# Mutating a nanobody against an archaeal tautomerase

The surface this nanobody comes to cover runs from a helix through a loop into a strand, mixing hydrophobic and charged side chains. It belongs to a tautomerase enzyme from Candidatus Prometheoarchaeum syntrophicum.

Target sequence: MTIIETGIIFKEKSLCKVYFKSSKEILGEDERSFLTKTIGVLAKSDFGDKIHKFSMGANKILIKLKDLIVIDEDTKEKSHSPLIIYCIAGKKTDQNQVNKCMDETITQFLAQFSIIDFASKEPNKFSAFNEQLKKNFHEIASRPEDRFKSILF

Starting nanobody: QVQLQESGGGLEQPGGSLRLSCATSGVISGLIAKGWYRQAPGKQRELVATFIKYEGAHYADFVEGRFTISRDNAKNTVYLQMNGLRPEDTAVYYCHALRLDRRTGDIDHYWGQGTQVTVSS

Co-folded model of the target and the binder:
């Protein structure tokens, strides 16, 4: 399974992002902006815990939303602002494995950070989590043929 | 099941103008983007302009203010007004839609058949 990039977004702001293949940006600036805006539309949709999928060039993009509910203490008004995890992958993607990694990653992220943290202007607020993000997806990125060969020894 | 029908292409002089139209029919629910791509001979298909739900119009840098995307929601039609045409604008122009399927969560691309725009020197 080829994992190219994964990241965490809140309100169109990239909180974390890691590259797996040669540390190279695959998307052009216009494609990046289009993906971000498309994710924004998904964030306003009322989906459960489904993975959303679409193709972009030779890649598959998988997106999962975690709905965060904030109650304004003054007005008692509820608002919904999902935390978004995405994965850019090759066409030979095991979606179930990616979904499990996404769920684990979001759980770990929300154990460390809250909505107040997402608005922080502090540089490198989330940089330590980039290592966790890379670690979580590294297992499935290197899994297919090499893991089977290891079992045979 | 999203159907896209382009019209308005043709031959024009440098500095001239064309207006492309794209009518959408079939399934129109769940559209999250609708607009225009182009493909010149030997080149990759590239974004020109698109409406993105909740965000409005988005243009590629090469448009440089020469093209304007607009819509008539009552007719489910998007338009591309192309002014200041240049020979490098010569391409097949494709209407494009991006649809979110509410049942599966999948996002699908839909393309029209294309309309030729030729700007002769």
């Amino acid at each position: 399974m080829t994992i190219i990039e994964t990241g965490i977004i809140f309100k169109e702001k990239s909180l974390c992002k890691v590259y797996f293949k040669s540390s190279k940006e695959i998307l052009g600036e216009d494609e990046r902006s289009f993906l971000t805006k498309t994710i924004g539309v998904l964030a306003k949709s009322d989906f459960g815990d489904k993975i959303h999928k679409f193709s972009m060039g030779a890649n598959k993009i998988l997106i999962k939303l975690k709905d965060l509910i904030v109650i304004d203490e003054d007005t008692k008004e509820k608002s919904h602002s999902p935390l978004i995890i995405y994965c850019i992958a090759g066409k030979k993607t095991d979606q179930n494995q990616v979904n499990k990694c996404m769920d684990e990653t979001i759980t770990q992220f929300l154990a460390q950070f809250s909505i107040i943290d997402f608005a922080s202007k502090e540089p490198n607020k989330f940089s330590a989590f980039n290592e966790q993000l890379k670690k979580n997806f590294h297992e499935i990125a290197s899994r297919p043929e090499d893991r089977f060969k290891s079992i045979l020894f | 099941q999203v159907q896209l029908q382009e019209s308005g292409g043709g031959l024009e002089q440098p500095g001239g103008s064309l207006r492309l139209s794209c009518a959408t029919s079939g399934v129109i629910s769940g559209l999250i983007a609708k607009g225009w791509y182009r493909q010149a001979p030997g080149k990759q298909r590239e974004l020109v302009a698109t409406f993105i739900k909740y965000e409005g119009a988005h243009y590629a840098d090469f448009v440089e203010g020469r093209f304007t995307i607009s819509r008539d929601n009552a007719k489910n039609t998007v338009y591309l007004q192309m002014n200041g045409l240049r020979p490098e604008d010569t391409a097949v122009y494709y209407c494009h839609a991006l649809r979110l399927d509410r049942r599966t969560g999948d996002i699908d691309h839909y393309w029209g058949q294309g309309t030729q725009v030729t700007v002769s020197s």

All structures and effects here are computed from predicted interfaces, not measured. Numbering is sequential along each chain rather than by an antibody scheme. Mutations are always in the binder, and the starting design is the first lead.

## I32Y, R102L and H109L

Q: The starting design has no reliable pose, so its contacts are unknown. How is binding expected to change with I32Y in CDR1 plus R102L and H109L in CDR3?

A: It is likely impaired. There is still no dependable pose to explain why, and the starting design remains the lead.

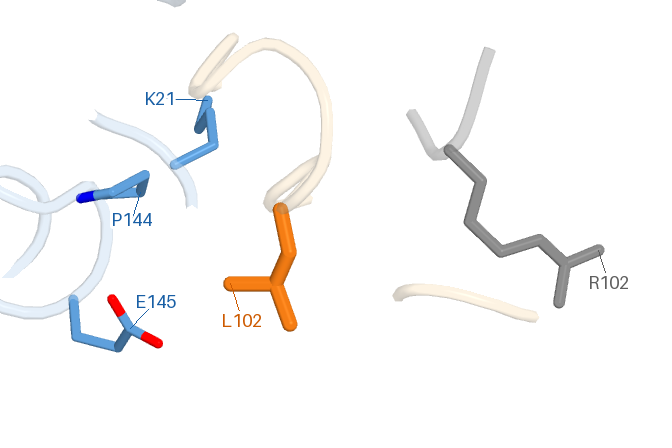
R102L near target Lys21, Pro144 and Glu145, with the old binder laid onto the new pose (old side chain gray, new orange, target residues blue). Dashes in these pictures mark polar contacts in a single prediction; the discussion ignores those that don't recur across predictions.

## L31I, L98F and D108N

Q: Are L31I in CDR1 with L98F and D108N in CDR3, again at positions without known contacts, an upgrade?

A: Yes, a large predicted upgrade, and all three carry forward. Phe98 nestles against target Phe34, Thr38 and Phe54, while Ile31 and Asn108 make no consistent contact. A ring suits that aromatic patch and may anchor the binder, though this candidate cannot separate the mutations.

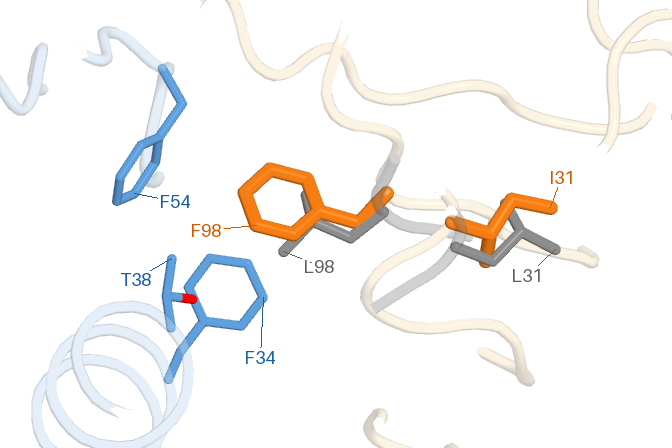
L98F and L31I with target Phe34, Thr38 and Phe54.

## L100I and I107L

Q: In CDR3, Leu100 rests on target His52. Ile107 touches target Leu42, His52 and Phe54, and hydrogen-bonds backbone to backbone with target Lys53. What happens with L100I and I107L?

A: Binding probably improves, making this the current lead. Leu107 keeps the backbone bond and target Phe54. Ile100 and binder Arg102 now meet target Phe47, although Arg102 loses its salt bridge to target Asp46. Shifting the branch points may help the loop fit.

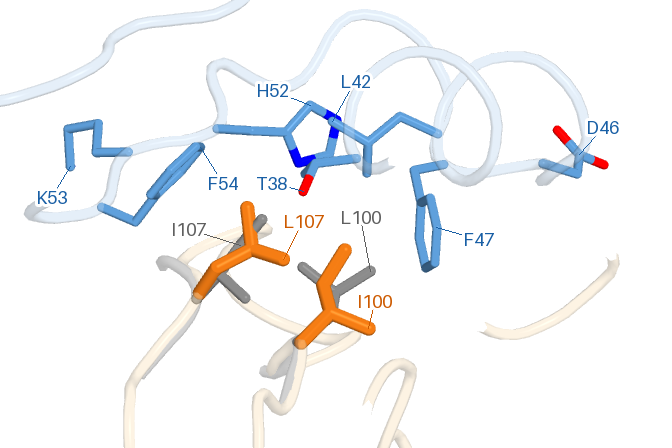
I107L and L100I with target Leu42, Phe47, His52, Lys53 and Phe54.

## F98L, I100L and L107I

Q: Phe98 sits on the aromatic patch, Ile100 on target Phe47 and Leu107 on target Phe54. Are the reversions F98L, I100L and L107I likely to make the binder stickier?

A: No, likely much less sticky, so the lead stands. Positions 100 and 107 touch more residues, but Leu98 reaches only target Phe34. Losing the ring plausibly adds to the cost of undoing the previous pair.

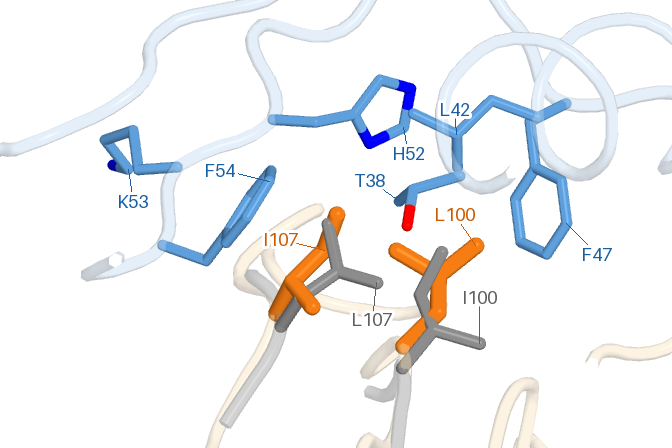
L107I and I100L with target Leu42, Phe47, His52 and Phe54.

## Y54A, T104L and D106N

Q: Tyr54 in CDR2 lies against target Val41 and Lys44. In CDR3, Thr104 grazes target Lys50 and Ile51, and Asp106 forms a salt bridge with target Lys53. Would Y54A, T104L and D106N make a poorer binder?

A: Yes, a far poorer one in the prediction, with no reliable pose. Removing the ring or the negative charge could each be responsible. None is kept.

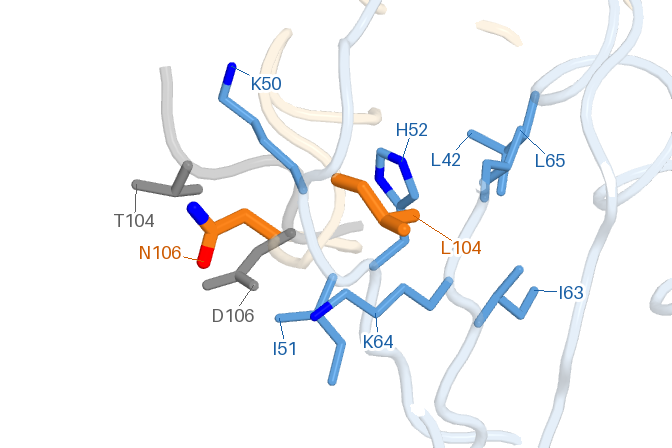
D106N and T104L laid onto the earlier pose, near target Lys50, Ile51 and His52.

## H58M

Q: His58 in CDR2 touches target Lys37. What is the expected outcome of H58M?

A: Binding is likely improved, and this becomes the current lead. Met58 spans target Asp30, Ser33, Phe34 and Lys37. Binder Ala33 and Ile52 also gain contact with target Phe34, while binder His109 loses it. Flexible methionine probably follows the helix surface better than a rigid imidazole.

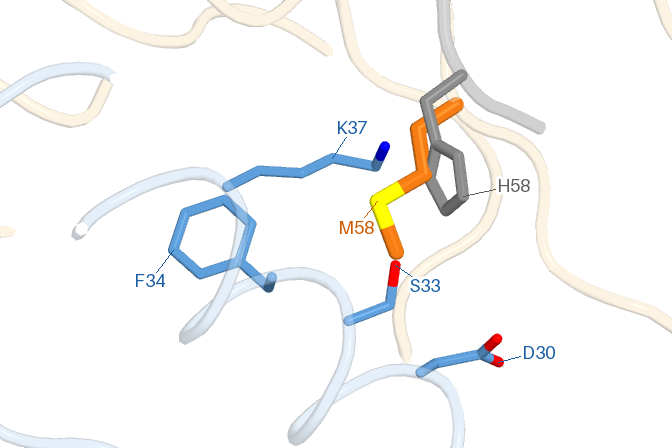
H58M with target Asp30, Ser33, Phe34 and Lys37.

## K53F and G105R

Q: Binder Lys53 in CDR2 leans on target Val41, and the backbone of Gly105 in CDR3 hydrogen-bonds to target His52. Are K53F and G105R an upgrade?

A: No, a predicted downgrade, and both are dropped. The pose shifts, and Phe53 only brushes target Val41. Arg105 reaches target Phe47, Asp49, Phe54 and Ser55, but binder Glu55 loses its salt bridge to target Lys37, and Tyr54 leaves target Lys44. The new contacts apparently fail to repay those losses.

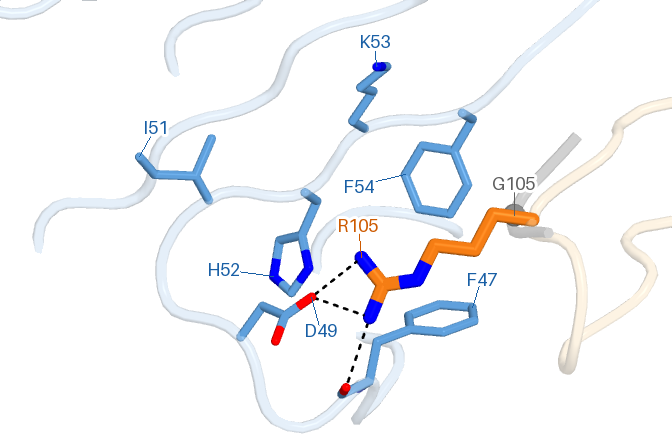
G105R near target Phe47, Asp49 and Phe54, with the old binder laid onto the new pose.

## I100L

Q: Ile100 contacts target Phe47. What happens with I100L alone?

A: Binding probably stays level, and the lead keeps Ile100. Leu100 moves to target Leu42, which binder Leu107 now touches too. One hydrophobic contact seems to replace another, hinting that I107L mattered more in the earlier pair.

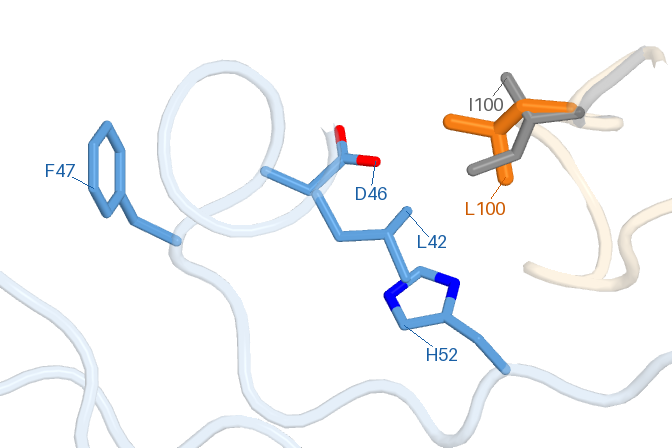
I100L with target Leu42, Asp46, Phe47 and His52.

## K34M

Q: Lys34 in CDR1 has no lasting contact with the target. Is K34M likely to make the binder stickier?

A: No, likely unchanged, and it is not adopted. Met34 also stays off the target. The salt bridge from binder Glu55 to target Lys37 disappears at no evident cost, suggesting it is dispensable.

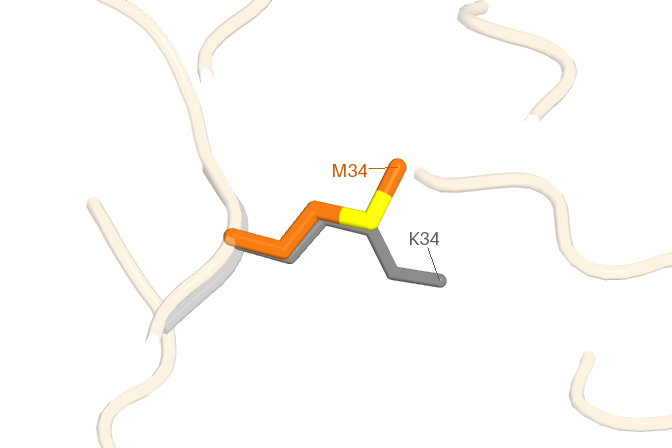
K34M, with no target residue close enough to draw.

## I100L, G105V and L107Q

Q: Ile100 touches target Phe47, Gly105 bonds to target His52, and Leu107 holds target Lys53 and Phe54. Would I100L, G105V and L107Q make a poorer binder?

A: Yes, predicted binding falls sharply and the pose becomes uncertain, so the lead stays. Since I100L alone is neutral, suspicion falls on crowding by Val105 or the polarity of Gln107.

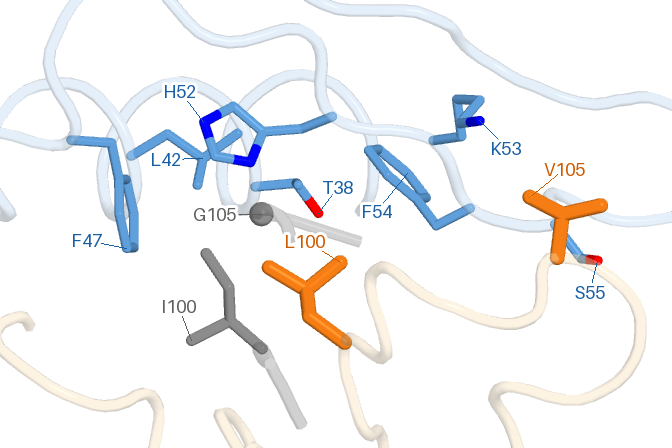
I100L and G105V with target Leu42, Phe47, His52 and Phe54.

## T104E and G105E

Q: Thr104 skims target Lys50 and Ile51, beside Gly105 and its bond to target His52. What is expected of T104E and G105E?

A: Binding is likely much impaired, and neither is kept. In a shifted pose, Glu104 finds no steady partner, while Glu105 meets target Phe54 and Ser55. Binder Phe98 loses target Phe54, and Ile100 loses target Phe47. A side chain at 105 may push the loop out of register.

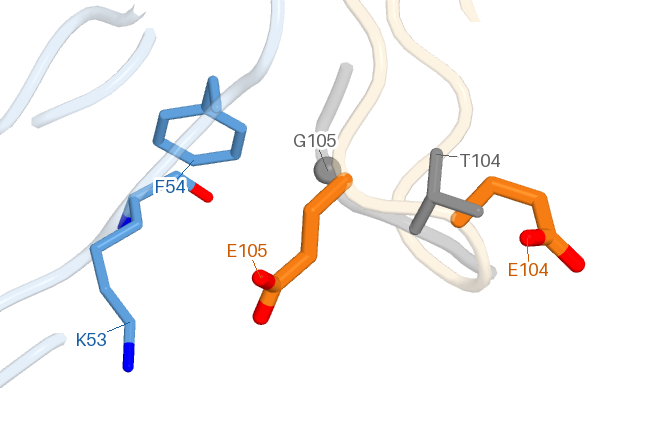
G105E and T104E near target Lys53 and Phe54, with the old binder laid onto the new pose.

## L107Q

Q: Leu107 pairs with the backbone of target Lys53 and covers target Phe54. Is L107Q alone an upgrade?

A: No, a steep predicted downgrade, leaving no trustworthy pose and the lead unchanged. Glutamine could make the same backbone bond, so the likely problem is a polar amide against the target's ring. This mutation could by itself explain the earlier triple containing it.

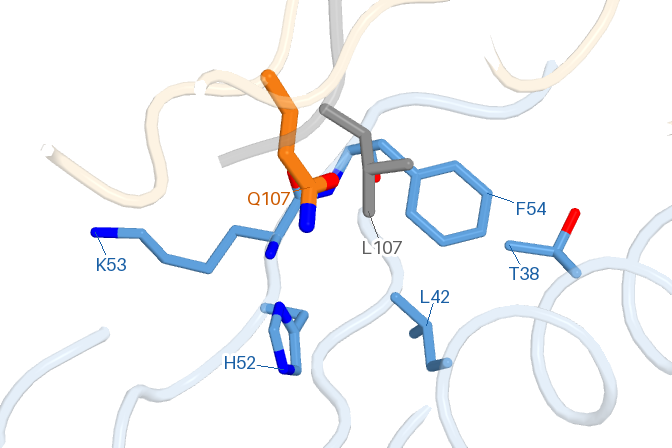
L107Q laid onto the earlier pose, near target Leu42, His52, Lys53 and Phe54.

## F98D, G105V and D106Y

Q: Phe98 occupies the aromatic patch, Gly105 bonds to target His52, and Asp106 pairs with target Lys53. What happens with F98D, G105V and D106Y?

A: Binding probably deteriorates greatly, and the candidate, lacking a clear pose, is set aside. Burying a carboxylate, crowding the loop and removing a salt bridge are all possible causes.

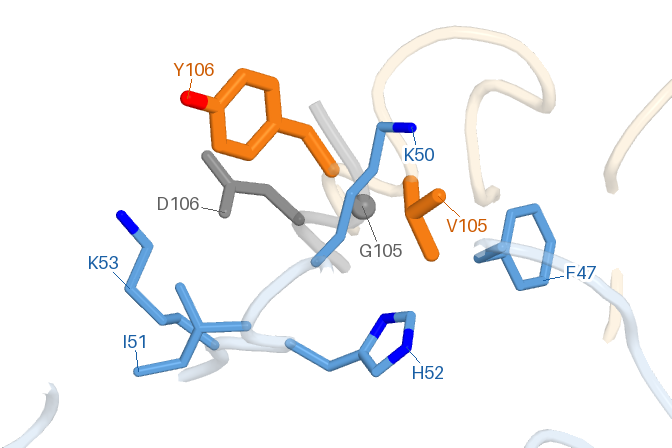
G105V and D106Y laid onto the earlier pose, near target Phe47, His52 and Lys53.

## I32T and F98K

Q: Ile32 rests on target Val41, and Phe98 on target Phe34, Thr38 and Phe54. Are I32T and F98K likely to make the binder stickier?

A: No, likely far less sticky, without a settled pose, so the lead holds. Both put polar groups on largely hydrophobic surface, where shedding water is presumably costly.

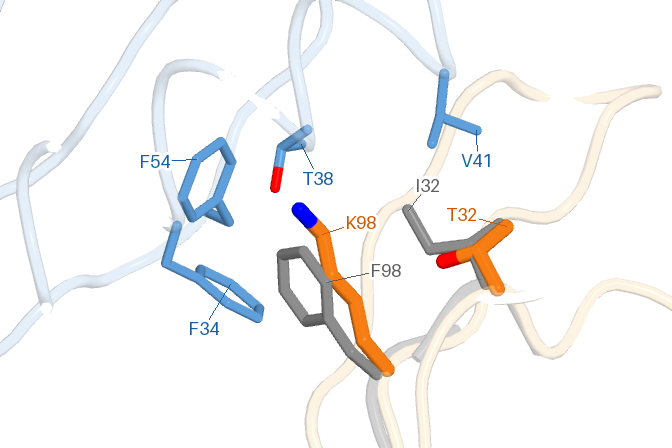
F98K and I32T laid onto the earlier pose, near target Phe34, Thr38, Val41 and Phe54.

## A33L, F98Y and D106S

Q: Ala33 in CDR1 shares target Phe34 with Phe98, while Asp106 pairs with target Lys53. Would A33L, F98Y and D106S make a poorer binder?

A: Yes, a much poorer one by prediction, and all are discarded. The pose moves: Leu33 touches target Phe34 and Phe54, while Tyr98 keeps target Phe54 and hydrogen-bonds to target His52. Ser106 makes no salt bridge, and binder Met58 loses target Ser33 and Lys37. Extra bulk may overfill the patch.

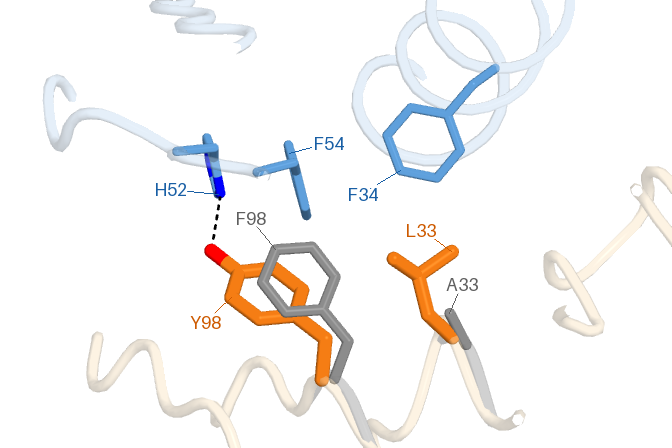
F98Y and A33L near target Phe34, His52 and Phe54, with the old binder laid onto the new pose.

## Y59W and L107T

Q: Tyr59 in CDR2 just reaches target Asp30, and Leu107 lies on target Lys53 and Phe54. What is the expected outcome of Y59W and L107T?

A: Binding is likely severely impaired, with no dependable pose, and neither is retained. Short, polar threonine may cover the target's ring poorly, echoing L107Q, though Trp59 could contribute.

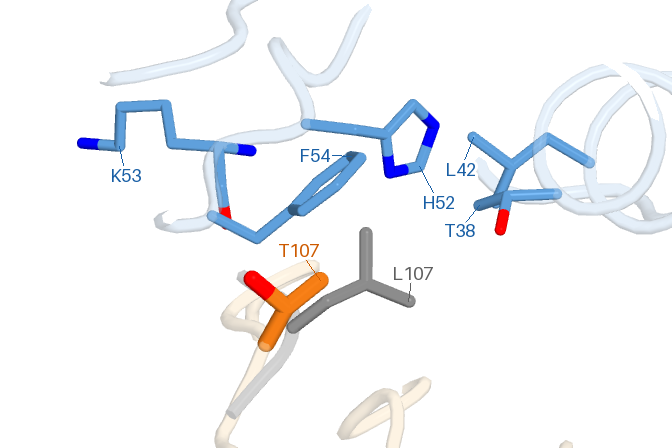
L107T laid onto the earlier pose, near target Leu42, His52, Lys53 and Phe54.

## T50I, Y54F and F98W

Q: Thr50 in CDR2 grazes target Phe34, Tyr54 meets target Val41 and Lys44, and Phe98 sits in the aromatic patch. Are T50I, Y54F and F98W an upgrade?

A: No, a large predicted downgrade with an unresolved pose, so the lead stays. Tryptophan may be too big for the patch, but the other mutations cannot be excluded.

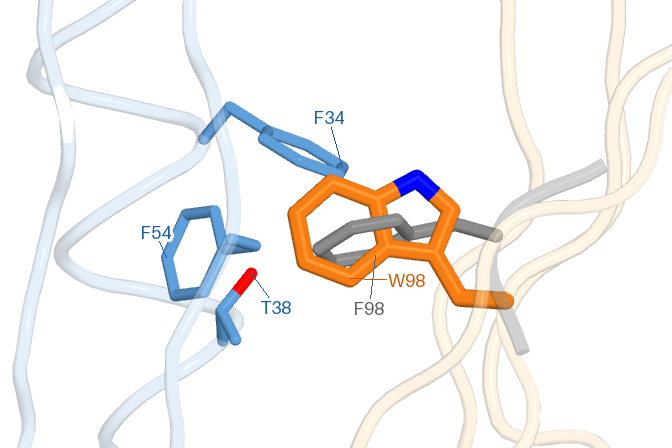
F98W with target Phe34, Thr38 and Phe54.

## What this target wants

The best design carries L31I, H58M, L98F, L100I, I107L and D108N. It has a confidently modelled interface and is predicted to bind far better than the start.

Final nanobody: QVQLQESGGGLEQPGGSLRLSCATSGVISGIIAKGWYRQAPGKQRELVATFIKYEGAMYADFVEGRFTISRDNAKNTVYLQMNGLRPEDTAVYYCHAFRIDRRTGDLNHYWGQGTQVTVSS

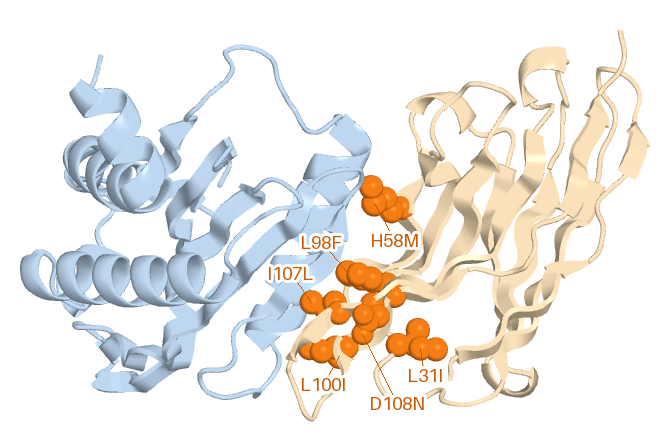
The final complex, with the target pale blue, the binder pale orange and side chains differing from the start as orange spheres.

The predictions favor a hydrophobic center: phenylalanine at binder position 98 against target Phe34, Thr38 and Phe54, and leucine at 107, with its backbone paired to target Lys53. Methionine at 58 suits the target helix, and position 100 accepts isoleucine or leucine. The evidence is clearest for 58, 100 and 107, each changed alone.

More tentatively, they favor keeping Ile32 and Tyr54 on target Val41, a small Ala33, glycine at 105 and a negative Asp106 opposite target Lys53. They disfavor polar side chains at 107, charge or extra bulk at 98, and additions that win new contacts while displacing the binder from the aromatic patch or the helix.